# Substitutions in an antibody Fv designed against a helicase associated domain-containing protein

Target sequence, from a Streptomycetaceae helicase associated domain-containing protein: MERARRRERARSSQWTTTWASNLAAARQYAERGGHLDVPRSHVETIDGTAHTLGIFIANQRARRAGLAPERVAELTALGMRWG

Starting Fv: VH: QVQLQQSDAELVKPGASVKISCKASGYTFTSYFMHWVKQKPEQGLEWIGYITPYDGSTKYNEKFKGKATLTADKSSSTAYMQLNSLTSEDSAVYFCKMNQGQYWGQGTTLTVSS VL: DIVMTQSQKFMSTSLGNRVSVTCKASQNVEDFLAWFQQKPGQSPKTLIYSADRRPSGVPDRFTGSGSGTDFTLTINNVQSEDLAEYFCQQGNSGLYTFGGGTKLEIK

Predicted starting complex, target first:
């Protein structure tokens, strides 16, 4: 029962909160370091959940032209540099 | 040219309130957190808190909760810190700073004197 | 609270020398460590962030090193304008604390 519940939460969290959870990890990193120049290998942990934040940030920077304006604004507000 | 211009020195009586401003120019105000720092002679630097001007969210040093209130006005690119219920312990120089870059404001001296 | 200790309160050097300012954290702060310079009568300036990164406009004779609990700011080829107090600061928990400062004098 508990394993099924953990898998259900993980699956739901991955789909419904993928952007939101990555943004939360980015926010936590920015609050700690003051920037989003995150090393590619960096993993940020929130409440015991690991986020591959370095890869996430690198992907968004590489794919900037395809990002919705709201997503660009959210990352920019946390100190993301796009150049 | 990045500049953080703070309001003038204040001389106030105990029990009063003061609102210190920090006007940003030379960068996009909503793209950086704004921190506030207290400096007393011989006591060093103390972090007060920050504000995220984009959405107005704040985080405070527990010591300054209830003492300091941080706000930001996006239209004027200005961050504010209000200090309440002033005592002589609040006499200090107060700085604003961006979360990135080398620049701090020039400082605002607050003197609380009976 | 994470205590930041700068064991040397005063240091003295001559122009052109290399000096190292040390900072020790009471617990692991990873690389979330900054260095600030405050010249007499002036506001502080950020010299180093993320332990070893320089903001734009900071001369490359200032370098940062270390991770975890032991950090060093190195000033190469000391100039007369380097007369200042130097502070470290950690932000690992999102709650920031400063070191007590190191005053550098130049003979």
């Amino acid at each position: 029962m508990e394993r099924a519940r953990r898998r259900e939460r993980a699956r739901s969290s991955q789909w419904t909160t993928t952007w939101a959870s990555n943004l939360a990890a980015a926010r936590q990193y920015a609050e700690r370091g003051g920037h989003l120049d995150v090393p590619r290998s960096h993993v940020e942990t929130i409440d015991g959940t690991a986020h591959t934040l370095g890869i996430f940030i690198a992907n968004q920077r590489a794919r900037r032209a395809g990002l919705a304006p709201e997503r660009v604004a959210e990352l920019t507000a946390l100190g993301m540099r796009w150049g | 040219q990045v500049q953080l211009q703070q309001s003038d020195a204040e001389l106030v009586k105990p029990g009063a309130s003061v609102k210190i401003s920090c006007k940003a120019s030379g960068y996009t105000f909503t793209s950086y957190f704004m921190h506030w720092v207290k400096q007393k002679p011989e006591q060093g630097l103390e972090w007060i808190g920050y504000i995220t001007p984009y959405d107005g969210s704040t985080k405070y040093n527990e010591k300054f909760k209830g003492k300091a209130t941080l706000t930001a006005d996006k239209s004027s690119s200005t961050a504010y810190m209000q200090l309440n219920s002033l005592t002589s312990e609040d006499s200090a120089v107060y700085f604003c700073k961006m979360n990135q870059g080398q620049y701090w404001g020039q400082g605002t001296t607050l003197t609380v004197s009976s | 609270d994470i205590v930041m200790t700068q064991s040397q309160k005063f240091m003295s050097t001559s122009l052109g020398n290399r000096v190292s300012v040390t900072c020790k954290a009471s617990q692991n702060v990873e690389d979330f460590l900054a260095w600030f310079q405050q010249k007499p009568g002036q506001s502080p300036k950020t010299l180093i962030y993320s332990a070893d990164r320089r903001p734009s406009g900071v001369p490359d004779r200032f370098t940062g090193s270390g991770s975890g609990t032991d950090f060093t700011l190195t000033i190469n080829n000391v100039q007369s304008e380097d007369l200042a107090e130097y502070f470290c600061q950690q932000g690992n928990s999102g709650l920031y604390t400063f070191g007590g400062g190191t005053k550098l004098e130049i003979k």

The site comprises two helical stretches of the target, Arg27 to Arg32 and Glu70 to Leu78, and the loop from Gly33 to His35. Numbering is sequential along each chain, not by an antibody scheme. All structures and outcomes here are computed predictions about the interface, not measurements.

## Step 1: heavy-chain Ser31Asp

Would you expect heavy-chain Ser31Asp to destabilise the complex?

Prediction: No, the complex is likely stabilised. In CDR-H1, serine only grazes the target. Aspartate rests against target Thr76 and hydrogen-bonds through its backbone to target Arg81, which heavy-chain Tyr32 now also contacts. The closer fit may explain the gain, and Asp31 is carried forward.

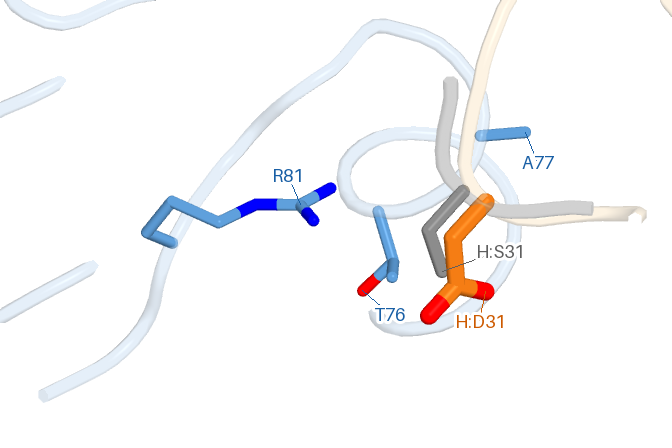
Heavy-chain Ser31Asp, with the old side chain gray, the new one orange, and target Thr76, Ala77 and Arg81 blue. The close-ups each come from a single predicted structure, whose polar contacts are dashed; the text follows the consensus of the predictions, so the two can differ.

## Step 2: light-chain Asn92Leu

Suppose you could order light-chain Asn92Leu. Does it bind better or worse than the running best?

Prediction: Much worse; modelled binding drops sharply. This CDR-L3 position keeps its backbone hydrogen bond to target Arg32, but leucine cannot make asparagine's side-chain bond. Heavy-chain Lys59 also loses its salt bridge to target Glu31. Both losses may contribute, and Asn92 stays.

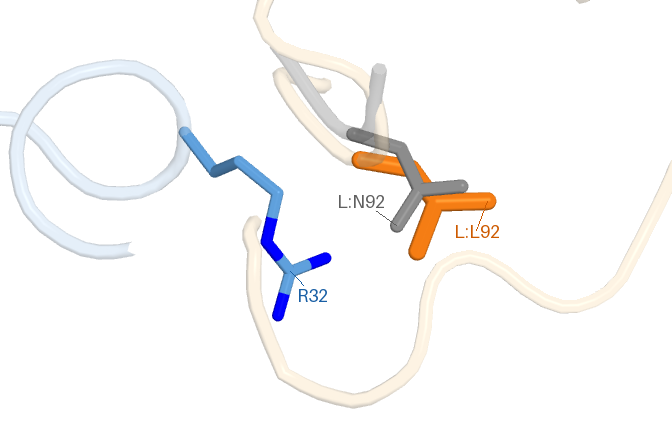
Light-chain Asn92Leu beside target Arg32.

## Step 3: light-chain Ser93Gly

Will light-chain Ser93Gly let the binder engage the target more strongly?

Prediction: No, it is expected to bind about as strongly. Either residue only brushes target Arg32 from CDR-L3, so the hydroxyl seems to add little. The running best is unchanged.

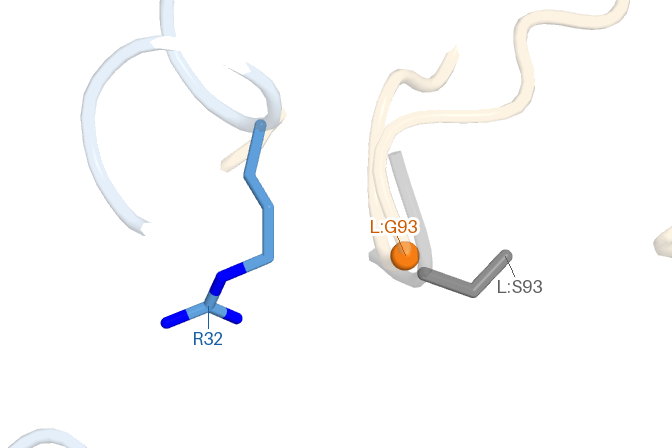
Light-chain Ser93Gly near target Arg32.

## Step 4: light-chain Tyr96Asn

Where does light-chain Tyr96Asn land relative to the running best?

Prediction: Below it. Tyrosine reaches from CDR-L3 to hydrogen-bond with the backbone of target Glu31. Asparagine, though polar, is probably too short and makes no lasting contact. Tyr96 stays.

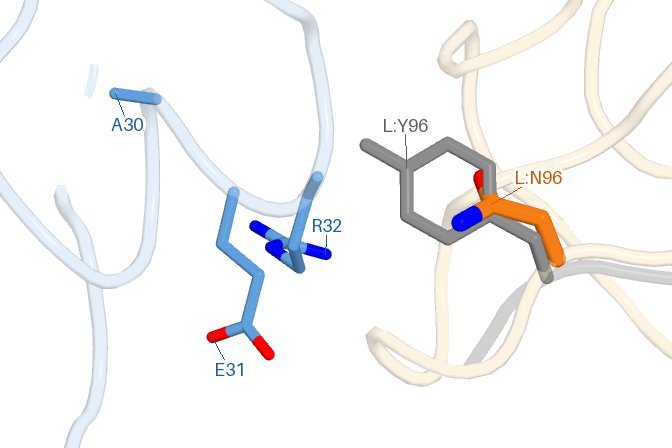
Light-chain Tyr96Asn with target Ala30, Glu31 and Arg32.

## Step 5: light-chain Phe32Trp

Would you expect light-chain Phe32Trp to destabilise the complex?

Prediction: No, it likely becomes more stable. Both CDR-L1 rings lie against target Tyr29, Arg32 and Gly33, but the larger indole may cover them better. Light-chain Arg53 trades a hydrogen bond to target Asp37's backbone for a salt bridge with that residue. Light-chain Glu30 loses its bridge to target Arg32, and heavy-chain Gln100 its packing against target His35. Trp32 is kept.

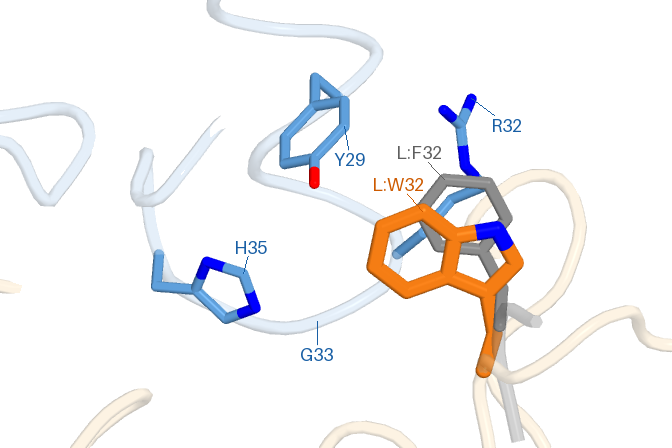
Light-chain Phe32Trp with target Tyr29, Arg32, Gly33 and His35.

## Step 6: heavy-chain Tyr32Gly

If you ordered heavy-chain Tyr32Gly, would it bind better or worse than the running best?

Prediction: Worse; computed binding drops. This CDR-H1 position exchanges packing against target Arg81 for a backbone-to-backbone hydrogen bond with target Ala77. Other lost hydrogen bonds probably add to the cost: heavy-chain Asp31 to target Arg81, and heavy-chain Asn99 and Gln100 to target Gly34. The variant is set aside.

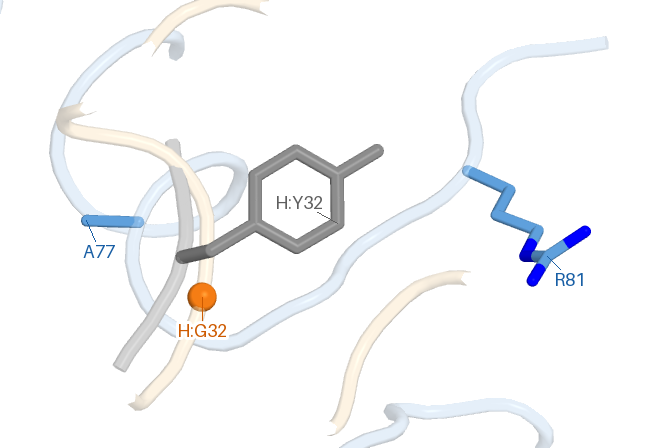
Heavy-chain Tyr32Gly with target Ala77 and Arg81.

## Step 7: heavy-chain Tyr32Gly, light-chain Gly91Ser

Will heavy-chain Tyr32Gly with light-chain Gly91Ser engage the target more strongly?

Prediction: Yes, stronger binding is expected. Heavy-chain Gly32 again exchanges target Arg81 for Ala77. In CDR-L3, where glycine hardly reached the target, Ser91 presses against target Arg32 and hydrogen-bonds to its backbone, while light-chain Asn92 gains a bond to the same arginine. Heavy-chain Asp31 and Ser57 lose contacts.

Only Ser91 distinguishes this variant from step 6, so it accounts for the recovery. Both substitutions are carried forward.

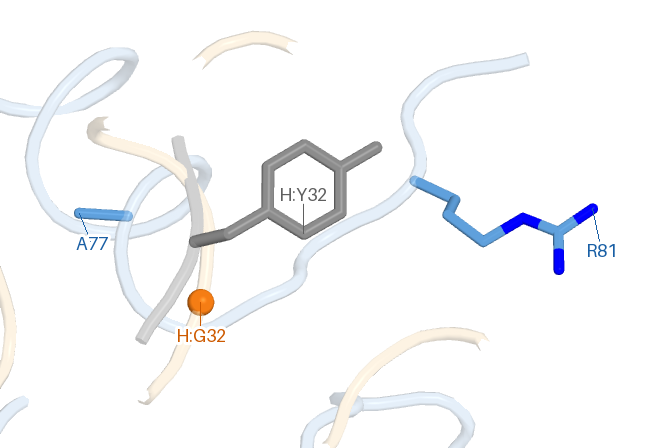
Heavy-chain Tyr32Gly near target Ala77 and Arg81.

## Step 8: light-chain Ser91Asp

Where does light-chain Ser91Asp land against the running best?

Prediction: Far below it. Aspartate still touches target Arg32 but forms no salt bridge, and its carboxylate cannot donate a hydrogen bond to the backbone as serine can. Light-chain Asn92 also loses its side-chain bond to that arginine. A hydroxyl seems more useful here than an opposite charge, and Ser91 stays.

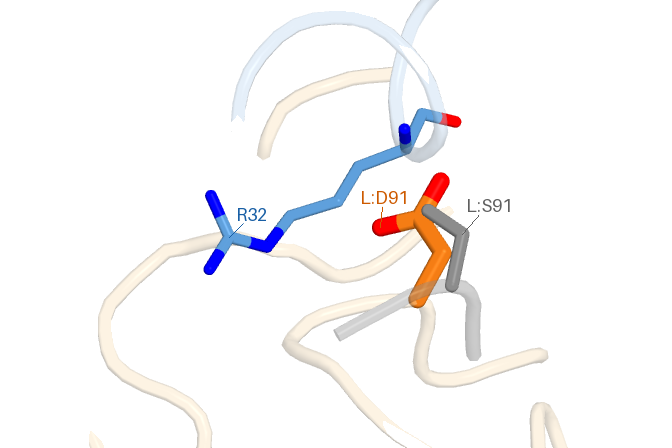
Light-chain Ser91Asp beside target Arg32.

## Step 9: light-chain Trp32Phe and Ser91Gly

Would you expect light-chain Trp32Phe and Ser91Gly to destabilise the complex?

Prediction: Yes, it is likely much less stable. Phenylalanine misses target His35, which tryptophan now reaches, and glycine gives up serine's hold on target Arg32. The bridge from heavy-chain Lys59 to target Glu31 also breaks. New contacts, including light-chain Glu30's bridge to target Arg32, apparently cannot compensate. Neither reversion is kept.

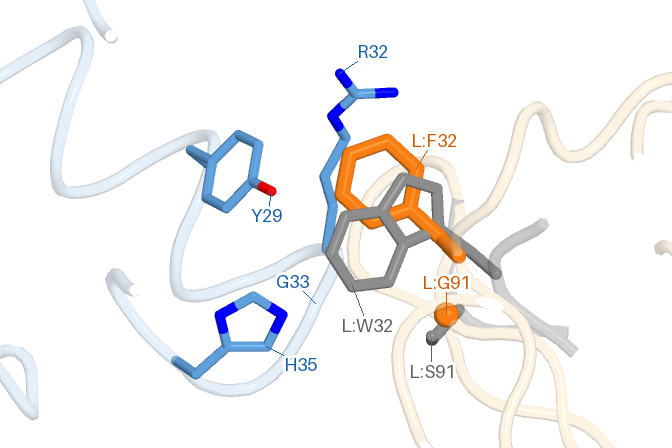
Light-chain Trp32Phe and Ser91Gly with target Tyr29, Arg32, Gly33 and His35.

## Step 10: heavy-chain Asp55Asn, light-chain Ser91Ala

You are considering heavy-chain Asp55Asn with light-chain Ser91Ala. Does it bind better or worse?

Prediction: Far worse; expected binding falls steeply. Neutral Asn55 in CDR-H2 loses the salt bridge to target Arg27. Ala91 still contacts target Arg32 but has no hydroxyl for its backbone. Either loss could dominate, and the running best stands.

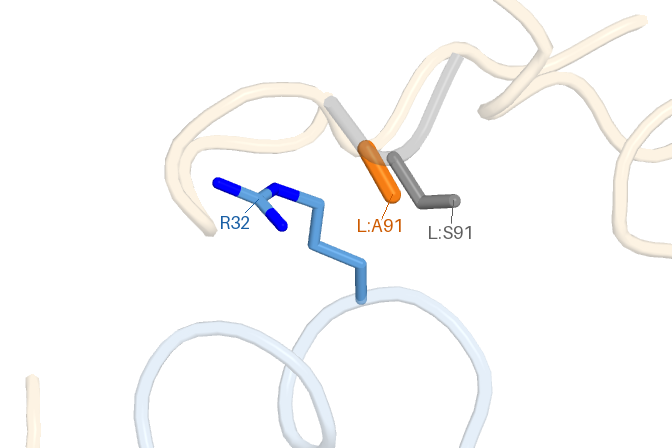
Light-chain Ser91Ala beside target Arg32.

## Step 11: heavy-chain Asp31Ser, Tyr54Leu and Ser57Gly

Will heavy-chain Asp31Ser, Tyr54Leu and Ser57Gly strengthen engagement?

Prediction: No, modelled binding is much weaker. In CDR-H2, Tyr54 spans target Ala73, Glu74 and Ala77, whereas leucine reaches only Ala77. Gly57 loses a faint contact with target Arg27, while Ser31 gains a hydrogen bond to target Thr76's backbone. Reduced helix coverage is a plausible cause, though not isolated. None is kept.

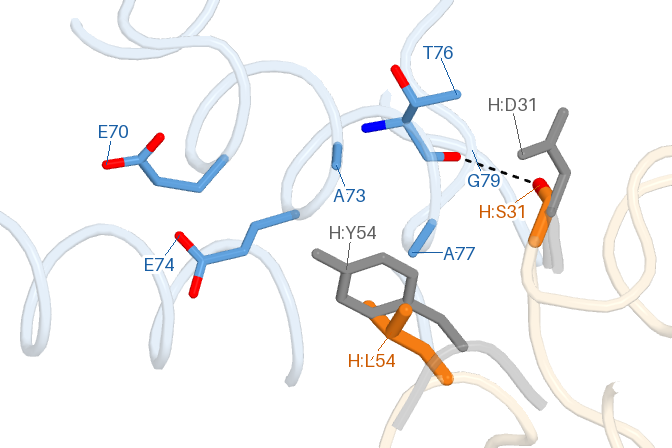
Heavy-chain Tyr54Leu and Asp31Ser with target Ala73, Glu74, Thr76 and Ala77.

## Step 12: light-chain Asp52Ser

Where would you place light-chain Asp52Ser relative to the running best?

Prediction: On par. Neither residue at this CDR-L2 position makes a persistent target contact, which probably explains the indifference. Asp52 remains.

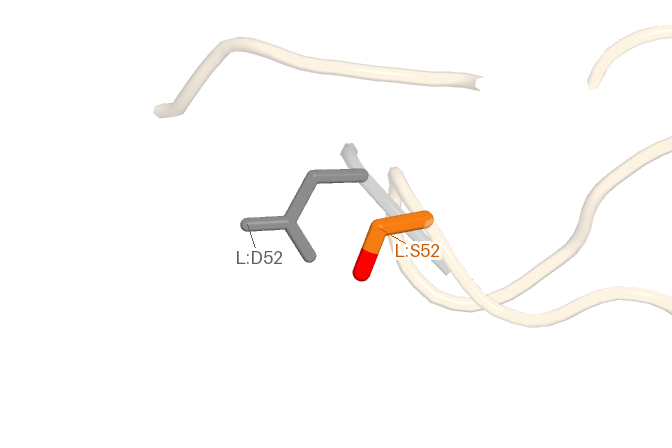
Light-chain Asp52Ser, with no target residue close enough to draw.

## Step 13: heavy-chain Thr52Leu and Gln102Gly, light-chain Asn92Val

Would you expect heavy-chain Thr52Leu and Gln102Gly with light-chain Asn92Val to destabilise the complex?

Prediction: No, it is likely stabilised. Leu52 in CDR-H2 skims target Ala77 and Leu78 as well as Arg27, Gly102 in CDR-H3 drops a marginal contact with target Gly33, and Val92 retains only the backbone bond to target Arg32. These changes explain little directly.

The benefit may come from new hydrogen bonds nearby: heavy-chain Tyr50 and Ser57 to target Arg27, and light-chain Tyr96 to target Arg32's backbone. All three substitutions are carried forward, with none individually credited.

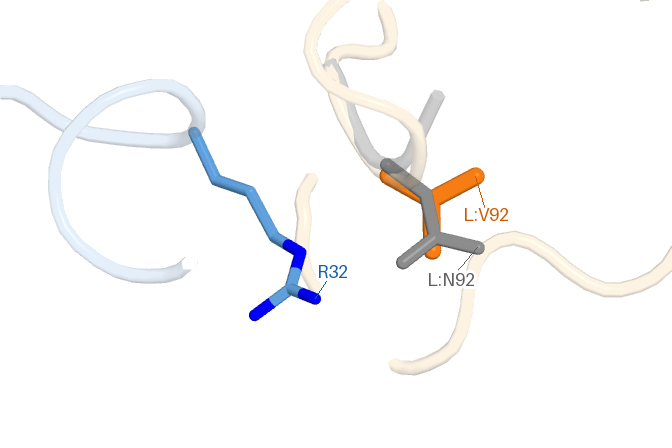
Light-chain Asn92Val beside target Arg32.

## Step 14: heavy-chain Gly32Trp and Tyr50Asp, light-chain Ser50Glu

Imagine ordering heavy-chain Gly32Trp and Tyr50Asp with light-chain Ser50Glu. Does it bind better or worse?

Prediction: Much worse; computed binding drops heavily. Heavy-chain Trp32 touches target Gly79 but loses the backbone bond to target Ala77. Asp50 in CDR-H2 forfeits hydrogen bonds to target Arg27 and Glu31 and probably repels the latter. Glu50 in CDR-L2 gains a bond to target His35, yet light-chain Ser91 and Tyr96 each lose one to the target backbone. The causes cannot be separated, and none is kept.

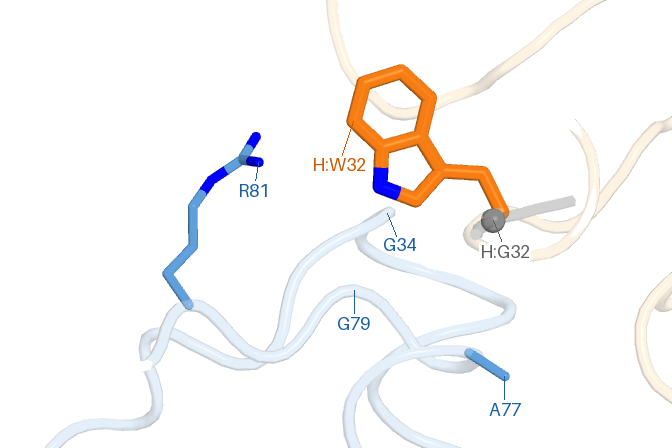
Heavy-chain Gly32Trp with target Gly34, Ala77, Gly79 and Arg81.

## Step 15: heavy-chain Asp31Ser, light-chain Trp32Phe and Val92Tyr

Will heavy-chain Asp31Ser with light-chain Trp32Phe and Val92Tyr engage more strongly?

Prediction: No, weaker binding is expected. Ser31 bonds to target Thr76's backbone, Tyr92 adds packing against target Arg32, and Phe32 contacts target Gly33 instead of His35. However, heavy-chain Tyr50 loses its bond to target Arg27, and heavy-chain Tyr54 slips off target Ala73 and Glu74. Undoing two earlier gains may contribute. The running best stands.

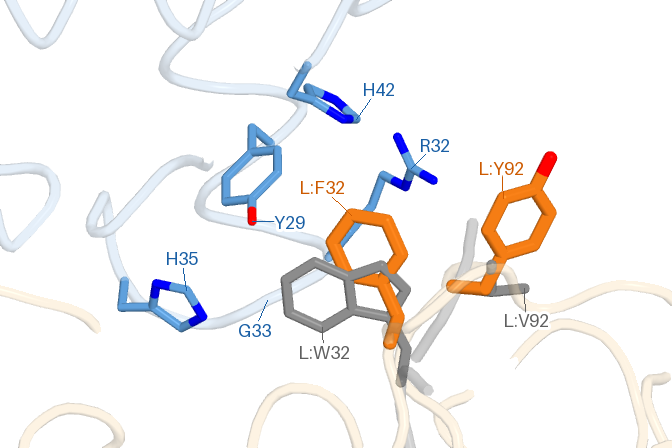
Light-chain Trp32Phe and Val92Tyr with target Tyr29, Arg32, Gly33 and His35.

## Step 16: heavy-chain Asp31Ile and Leu52Ile

Where do heavy-chain Asp31Ile and Leu52Ile together land against the running best?

Prediction: Below it. Glancing contacts become firmer packing, Ile31 against target Thr76 and Ile52 against target Arg27. But heavy-chain Tyr50 loses its hydrogen bond to that arginine, which may matter more. Neither is kept.

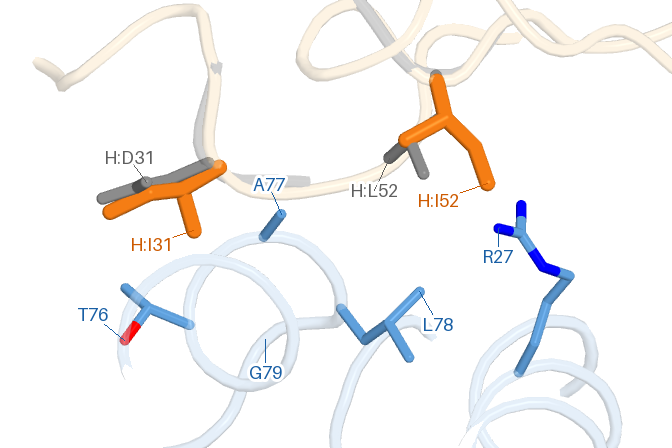
Heavy-chain Asp31Ile and Leu52Ile with target Arg27, Thr76, Ala77 and Leu78.

## The resulting design

The best design comes from step 13 and is predicted to bind far better than the start. It carries heavy-chain Ser31Asp, Tyr32Gly, Thr52Leu and Gln102Gly, and light-chain Phe32Trp, Gly91Ser and Asn92Val.

Final Fv: VH: QVQLQQSDAELVKPGASVKISCKASGYTFTDGFMHWVKQKPEQGLEWIGYILPYDGSTKYNEKFKGKATLTADKSSSTAYMQLNSLTSEDSAVYFCKMNQGGYWGQGTTLTVSS VL: DIVMTQSQKFMSTSLGNRVSVTCKASQNVEDWLAWFQQKPGQSPKTLIYSADRRPSGVPDRFTGSGSGTDFTLTINNVQSEDLAEYFCQQSVSGLYTFGGGTKLEIK

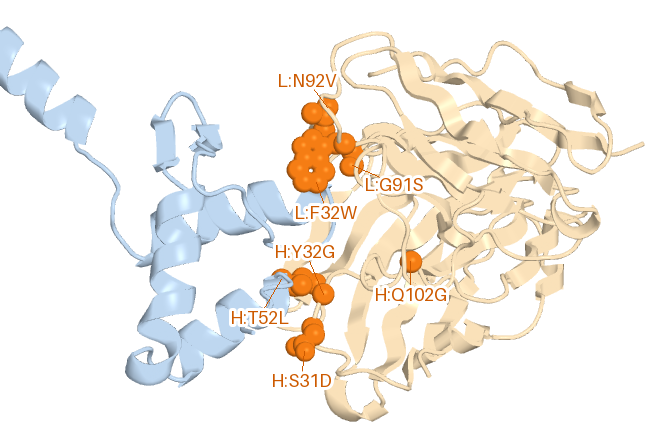
The final complex, with the target pale blue, the binder pale orange and the changed side chains as orange spheres.

## What this target wants from a binder

Around target Tyr29 to His35, the predictions favor a broad aromatic ring at light-chain Trp32 and hydroxyls that reach the target backbone, from short Ser91 and long Tyr96 on the same chain. They disfavor aspartate at light-chain 91. Light-chain 92 bonds through its backbone in every variant tried, but its side chain still matters: leucine alone is costly, while valine is accepted in combination.

On the heavy chain, where most evidence comes from combined substitutions, the predictions favor Asp55 opposite target Arg27, Lys59 opposite target Glu31, and Tyr50 hydrogen-bonding to both. Aromatic Phe33 and Tyr54 cover the helices. Asp31 helps in the starting context, while Gly32 bonds to target Ala77 but is unfavorable alone.

The predictions argue against placing negative charge beside target Glu31, shrinking the interface aromatics, or trading established hydrogen bonds for extra packing.